Designing a minibinder against the UPF0102 protein DRP46_12710

The target, DRP46_12710 from a candidate division Zixibacteria bacterium, has this sequence: MFKLPSKKPEDTRHKGRSYEQQAESYLISKGYTILERNWQASHKEIDLIAQKDDTITFVEVKGARSSKFGHPAEKVDRRKQMNLVAAAERYISENGLHGYDFQIDLITIFKGRLEHYPNAFECAD

The starting binder, 67 residues with three helices, has this sequence: MSREERRRAIRNFRRLVKELERESGLPYLPGPSSLLRAYREAVERGESYEEFAARALEKIREWLARQ

Structure prediction before any mutation:
């Protein structure tokens, strides 16, 4: 059944927002439902996991280092990409979501400008 | 599950999350992945949205009472 934490999470809406929180707000404004924030399982990490329509979207958020992201063809590190795919597969398996479509997106934040790159990484078969 | 049934379940899930967020008073619902799994299982068993939503609301209210 539905699992709730022991304590009610802190309301941080009135605090300065991290890059992850800014990305989250953007996704919510675009109609996404956030499923996880900073999801971790063993050695696997995903910054945000969200759902829109019948697609589960795994999001990598990059900020402050975005001089590299002013060039759309610039890649995330290959090792990080492989880790994201493995983490996404783990999440799908743990939650029985094999019937959904899924994709991995990149959100970059630089000097207050947010850019969203849908399907930035191919999920390996 | 048919494509149409899955789409309806997704719309219902989004509605449920918003309703539970309002009930809890939080900017976003804690534990949405477990709710998605539970609701998907409930849909597969033929439980109505109203029945599942009522149980989820009760769980939120019980949880709030412990805070």
């Amino acid at each position: 059944m539905f699992k709730l934490p022991s304590k009610k999470p802190e309301d941080t809406r009135h605090k300065g927002r991290s890059y992850e929180q800014q990305a989250e707000s953007y996704l919510i404004s675009k109609g996404y439902t956030i499923l996880e924030r900073n999801w971790q399982a063993s050695h696997k990490e995903i910054d945000l996991i969200a759902q829109k329509d019948d697609t589960i979207t795994f999001v990598e958020v990059k900020g402050a280092r975005s001089s590299k992201f002013g060039h759309p063809a610039e890649k995330v590190d290959r090792r990080k990409q492989m880790n994201l795919v493995a983490a996404a597969e783990r999440y799908i398996s743990e939650n029985g979501l094999h019937g959904y479509d899924f994709q991995i997106d990149l959100i970059t934040i630089f000097k207050g400008r947010l850019e969203h790159y849908p399907n930035a990484f191919e999920c390996a078969d | 599950m048919s494509r149409e049934e899955r789409r309806r379940a997704i719309r219902n899930f989004r509605r449920l999350v918003k309703e539970l967020e309002r009930e809890s008073g939080l900017p976003y619902l804690p534990g949405p992945s477990s709710l998605l799994r539970a609701y998907r299982e409930a849909v597969e068993r033929g439980e109505s949205y109203e029945e599942f939503a009522a149980r989820a609301l009760e769980k939120i209210r019980e949880w709030l009472a412990r805070q």

The site takes in the target's N-terminal tail (M1 to P9), a strand from T33 to R37, a turn and its flanking strands from Q51 to I56, and a helix and loop from Y91 to D101. All structures and binding effects here are computed predictions, not measurements.

Which label fits P to D at position 32, in the binder's second helix: beneficial, detrimental or neutral? Detrimental, as predicted. Aspartate replaces a rigid ring with a negative charge, but neither design can be placed reliably on the target, so contacts cannot explain the result. The starting design remains the running best.

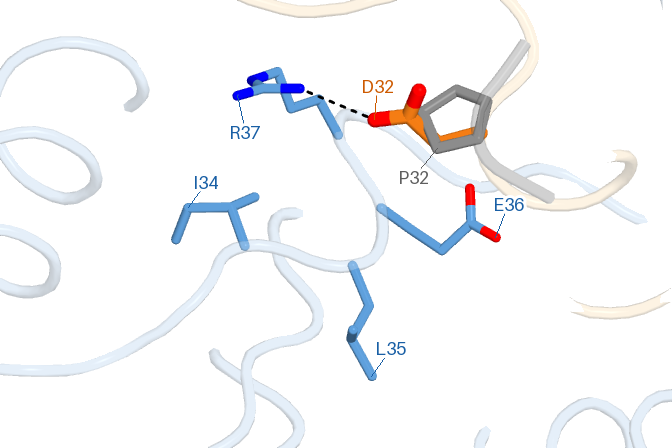
P to D at position 32 near target I34, L35, E36 and R37, with the old binder laid onto the new pose, the old side chain gray, the new one orange and target residues blue. Only one of the repeated predictions is pictured each time, with dashes for its possible hydrogen bonds; the text counts only contacts that most of the models share.

Does R to V at position 14, in the first helix, leave binding unchanged? No, predicted binding goes down. A long, charged side chain becomes short and nonpolar, but the binder's placement is still uncertain and the cause unknown. R14 stays.

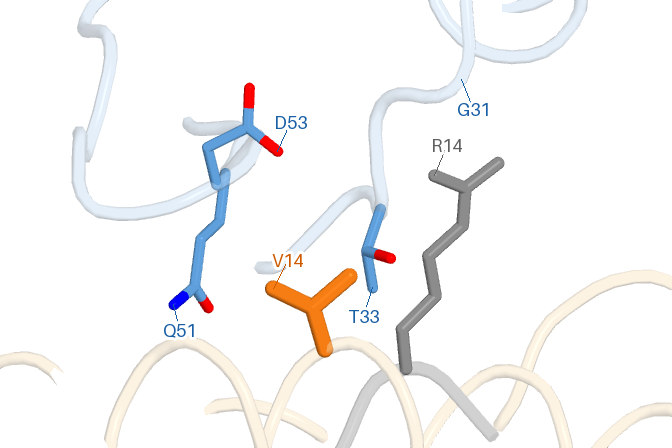
R to V at position 14, with target G31, T33, Q51 and D53.

Is binding gained or reduced with A to F at position 56, in the third helix? Reduced, in the prediction. With or without the bulky ring, there is no dependable interface to interpret, and the candidate is dropped.

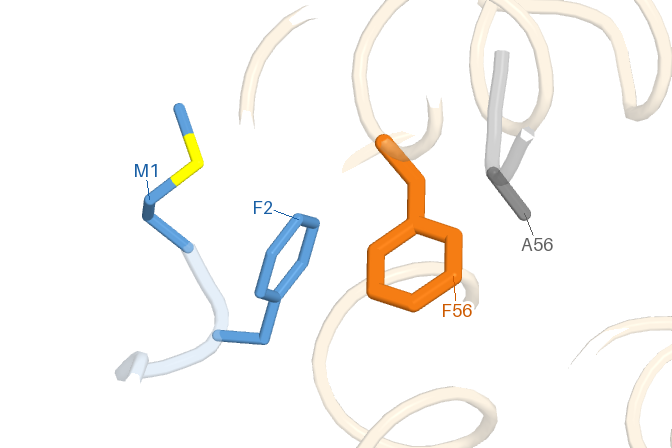
A to F at position 56, with target M1 and F2.

Is S to T at position 33, in the second helix, a gain or a loss? A predicted gain, and the new running best. The binder now has a well-defined placement. Its T33 hydrogen-bonds to target E36, Y91 and the L35 backbone, and rests against Y91 and N95. Threonine keeps serine's hydroxyl and adds a methyl group, which may supply packing while orienting that hydroxyl.

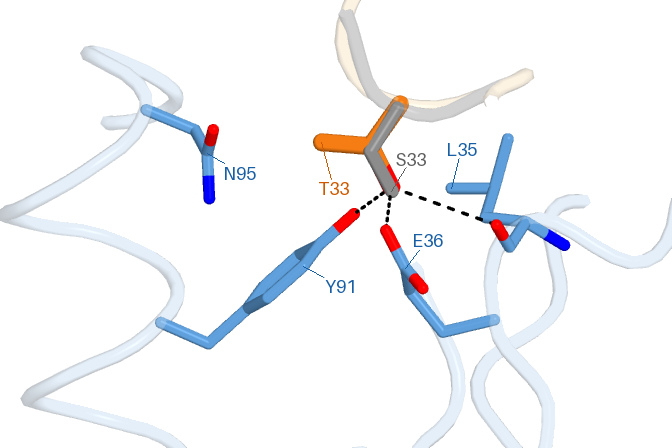
S to T at position 33, with target L35, E36, Y91 and N95.

Is R to V at position 40, further along that helix, beneficial, detrimental or neutral? Beneficial, by a large predicted margin, and it is carried forward. Arginine hydrogen-bonds to the target's G96 backbone and lies against L97 and Y100, while valine contacts only Y100. Binder R3 gains a salt bridge to target D101 and binder R6 meets target G99 and Y100, though contacts elsewhere with target F2, K8 and D53 are lost. A compact side chain probably lets the binder settle better against the Y100 loop.

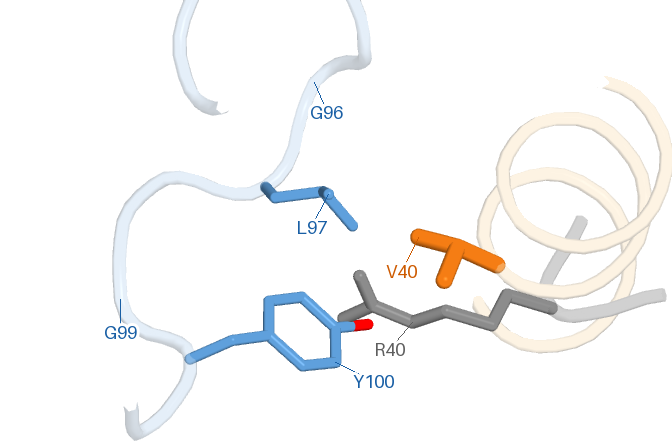
R to V at position 40, with target G96, L97, G99 and Y100.

Does K to E at position 59, in the third helix, leave binding unchanged? No, computed binding falls, so K59 stays. Lysine lies against target F2 and L4 and hydrogen-bonds to the F2 backbone. Glutamate engages target M1 instead, and binder A56 also loses touch with F2. The shorter, acidic side chain seems to cover the hydrophobic part of the tail less well.

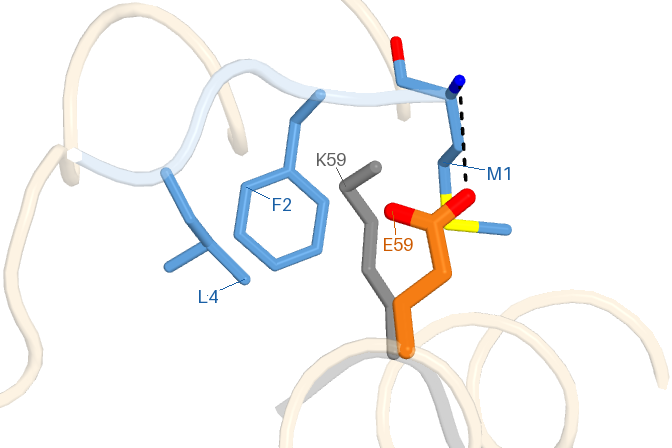
K to E at position 59, with target M1, F2 and L4.

Is binding gained or reduced with K to M at position 59? Reduced, the prediction says, and lysine is kept. Methionine still touches target F2 but has neither the backbone hydrogen bond nor the L4 contact. Taken with glutamate, this suggests that lysine's mix of a long carbon chain and a charged amino tip suits the tail.

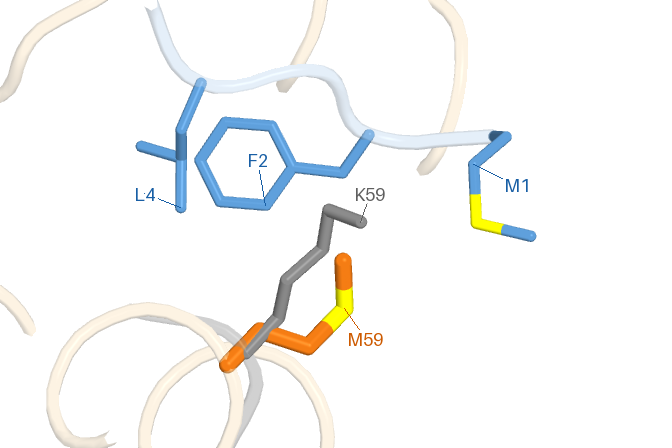
K to M at position 59, with target M1, F2 and L4.

Would you call T to N at binder position 33 a gain or a loss? A large predicted loss, so threonine stays. Threonine hydrogen-bonds to target L35, E36 and Y91, whereas the asparagine candidate cannot be placed with confidence. Polarity alone appears insufficient here: serine and asparagine both fall short, pointing to threonine's particular shape.

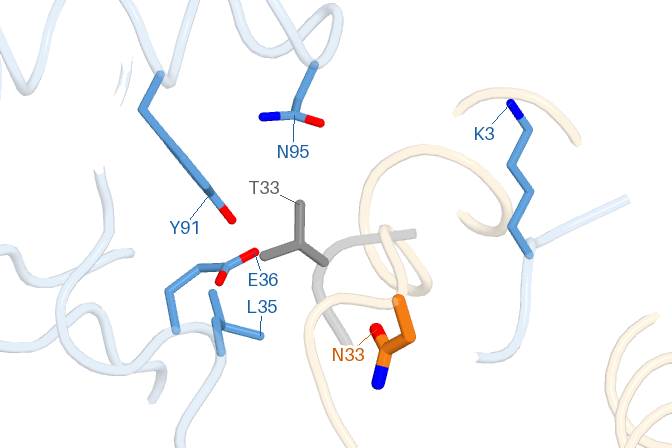
T to N at position 33, laid onto the earlier design's pose, with target L35, E36, Y91 and N95.

Which label fits P to K at position 30, in the loop before the second helix: beneficial, detrimental or neutral? Strongly detrimental, as computed, and P30 is retained. Proline nestles against target L4, P5 and P9, while lysine finds no lasting partner. Among other shifts, binder R7 loses its salt bridge to target D101. The ring probably both stiffens the loop and gives the tail a nonpolar surface.

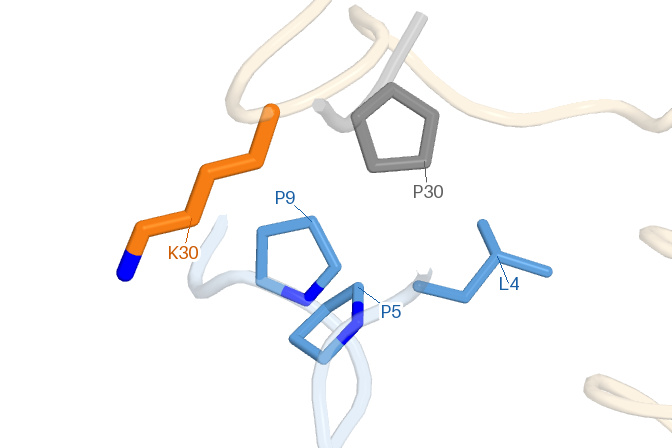
P to K at position 30, with target L4, P5 and P9.

Does Y to E at position 28, in the same loop, leave binding unchanged? No, predicted binding goes up, making this the running best. Tyrosine leans on target R13 and hydrogen-bonds to it, whereas glutamate forms a salt bridge with target R37. A negative charge plausibly suits these nearby arginines better.

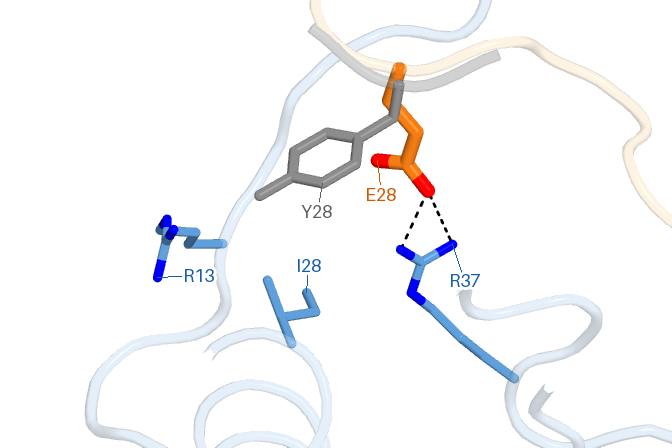
Y to E at position 28, with target R13, I28 and R37.

Is binding gained or reduced with E to F at position 44, in the second helix? Greatly reduced, in the model, so E44 stays. Glutamate hydrogen-bonds to target Y100, but phenylalanine has no polar group and makes no consistent contact. The salt bridge from binder R3 to target D101 also disappears, and new packing elsewhere apparently fails to compensate.

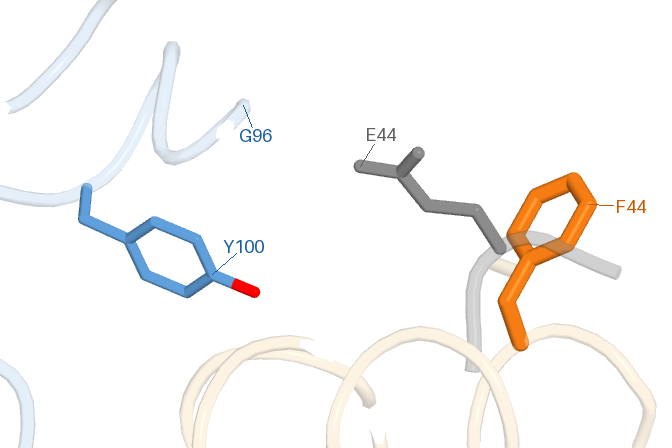
E to F at position 44, with target G96 and Y100.

Is S to N at position 34, in the second helix, a gain or a loss? Seemingly neither; predicted binding is about the same. Both residues hydrogen-bond to the backbone of target K3, which may be why either serves. The running best keeps S34.

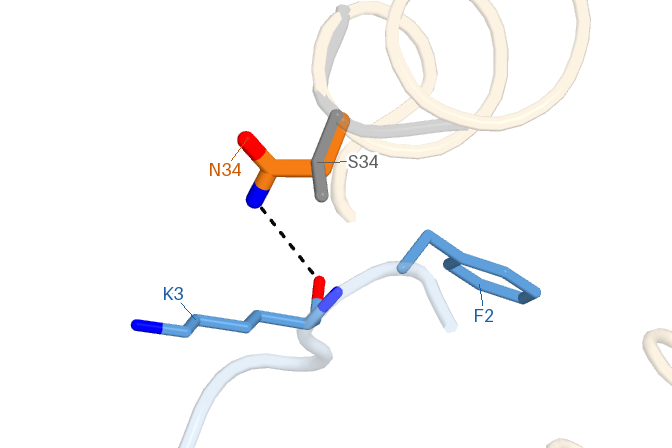
S to N at position 34, with target F2 and K3.

Together, are I to L at position 10 and R to Q at position 14, both in the first helix, beneficial, detrimental or neutral? Beneficial, as predicted, and both are carried forward. Leucine keeps isoleucine's backbone hydrogen bond to target Q51 and its packing against D54, T55, I56 and Y100, while binder F13 takes over the packing against Q51. Position 14 moves from target G31 to K52 and the D53 backbone. Some contacts lapse, including binder K59's hydrogen bond to target F2. This candidate alone cannot show which substitution helps.

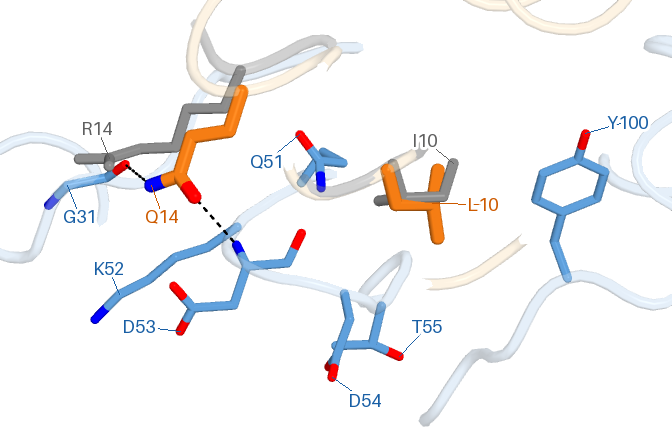
I to L at position 10 and R to Q at position 14, with target G31, Q51 to T55 and Y100.

Does Q back to R at position 14 leave binding unchanged? Yes, predicted binding is essentially unchanged, and Q14 stays. Arginine leaves target K52 and D53 and again hydrogen-bonds to the G31 backbone, apparently an even trade. Since binder L10 is still present, the preceding gain likely comes from leucine, perhaps through a better fit of its differently branched side chain.

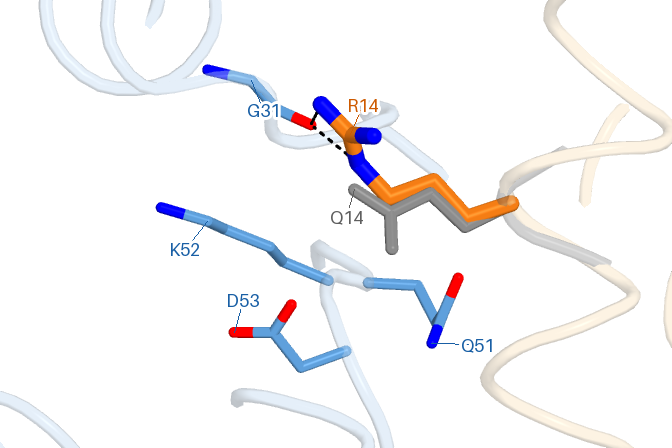
Q to R at position 14, with target G31, Q51, K52 and D53.

Is binding gained or reduced with L to F at position 35 plus L to R at position 36, in the binder's second helix? Sharply reduced, by prediction, so both leucines stay. Binder L35 touches target F2 and binder L36 touches target L97, but the candidate has no reliable placement. Extra bulk or a charge at a hydrophobic contact could be responsible, and the two cannot be separated.

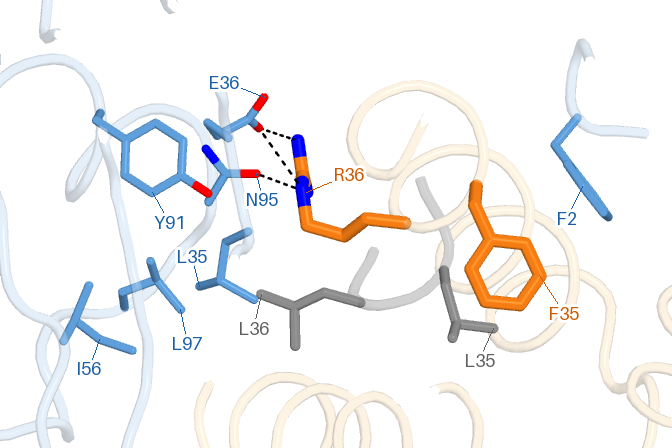
L to F at position 35 and L to R at position 36, with target F2, L35, I56, Y91 and L97.

Would you call R to M at position 11, in the first helix, plus V to S at position 40 a gain or a loss? A wash, as computed, and neither is kept. Methionine preserves arginine's contacts with target D53 and D54 except for the D54 salt bridge. Serine gives up the contact valine now has with target L97, but stays against Y100 and hydrogen-bonds to it. Each substitution may be tolerated, or their effects may cancel.

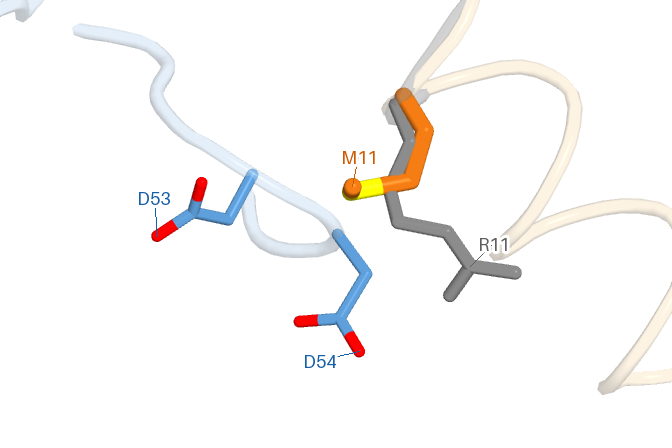
R to M at position 11, with target D53 and D54.

Is V to N at position 17, in the first helix, beneficial, detrimental or neutral? Neutral, in the prediction, and V17 stays. Valine sits against target T33, which asparagine only grazes, while binder K59 and Q67 gain hydrogen bonds to the backbone of the target's tail. The valine contact seems either minor or readily offset.

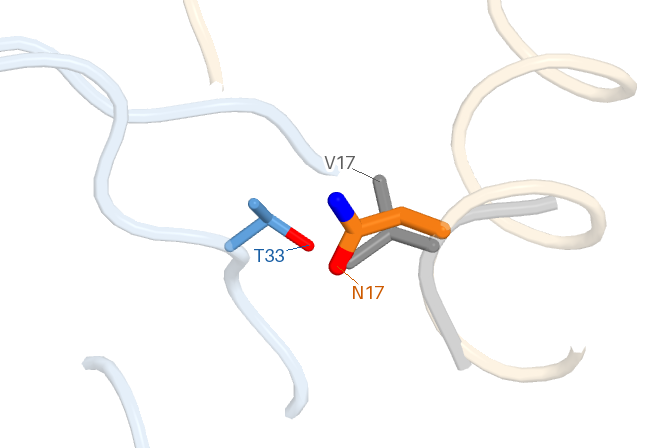
V to N at position 17, with target T33.

Do R to K at position 6 and F to Q at position 13, both in the first helix, leave binding unchanged? No, predicted binding drops steeply, and the pair is rejected. Binder R6 lies against target G99 and Y100, and binder F13 against target L35 and Q51, whereas the candidate's placement is uncertain. Losing the aromatic ring is the larger chemical change, but neither substitution is tested alone.

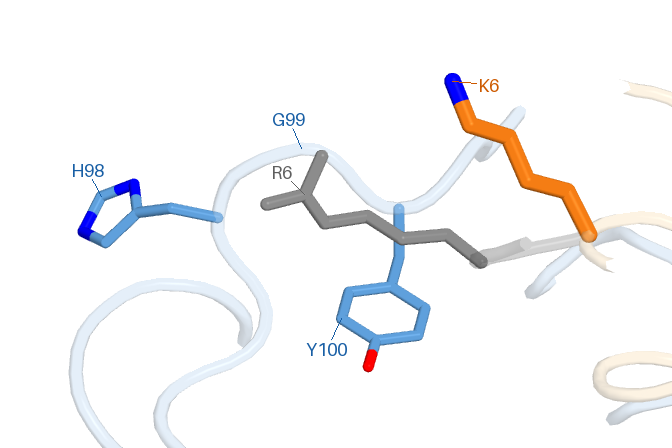
R to K at position 6, laid onto the earlier design's pose, with target H98, G99 and Y100.

The overall best design carries L10, Q14, E28, T33 and V40. It is predicted to bind far better than the start, with a confidently modelled interface, and has this sequence: MSREERRRALRNFQRLVKELERESGLPELPGPTSLLRAYVEAVERGESYEEFAARALEKIREWLARQ

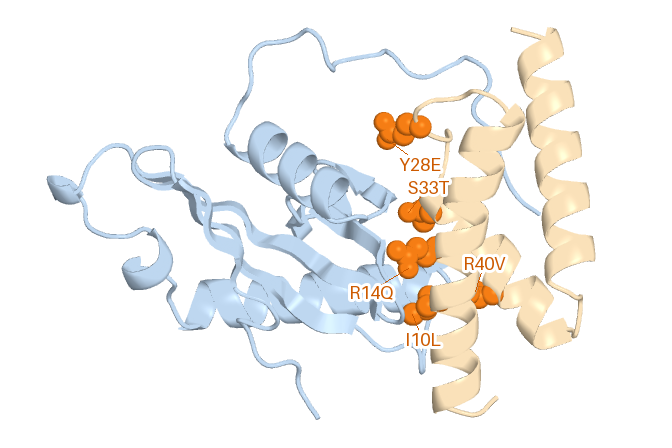
The whole final complex, with the target pale blue, the binder pale orange and the side chains that differ from the start as orange spheres.

For this target, the predictions favor threonine at binder position 33, hydrogen-bonded to target E36 and Y91, and a compact residue such as valine at 40, against target L97 and Y100. They also favor leucine at 10, against target T55, I56 and Y100, and glutamate at 28, opposite target R37. The target's tail is best met by proline at 30 and lysine at 59. Binder W63 also lies along the tail, and binder R3 and R7 form salt bridges in the acidic patch at target D54 and D101, although none of these is varied. Binder positions 14, 17 and 34 allow some latitude.

The predictions argue against serine or asparagine at 33, arginine at 40, lysine at 30, phenylalanine in place of glutamate at 44, and glutamate or methionine at 59. They also favor preserving binder L35 with L36, and R6 with F13, on evidence that applies only to each pair. Aspartate at 32, valine at 14 and phenylalanine at 56 fare poorly too, but are tried only in a binder with no settled placement.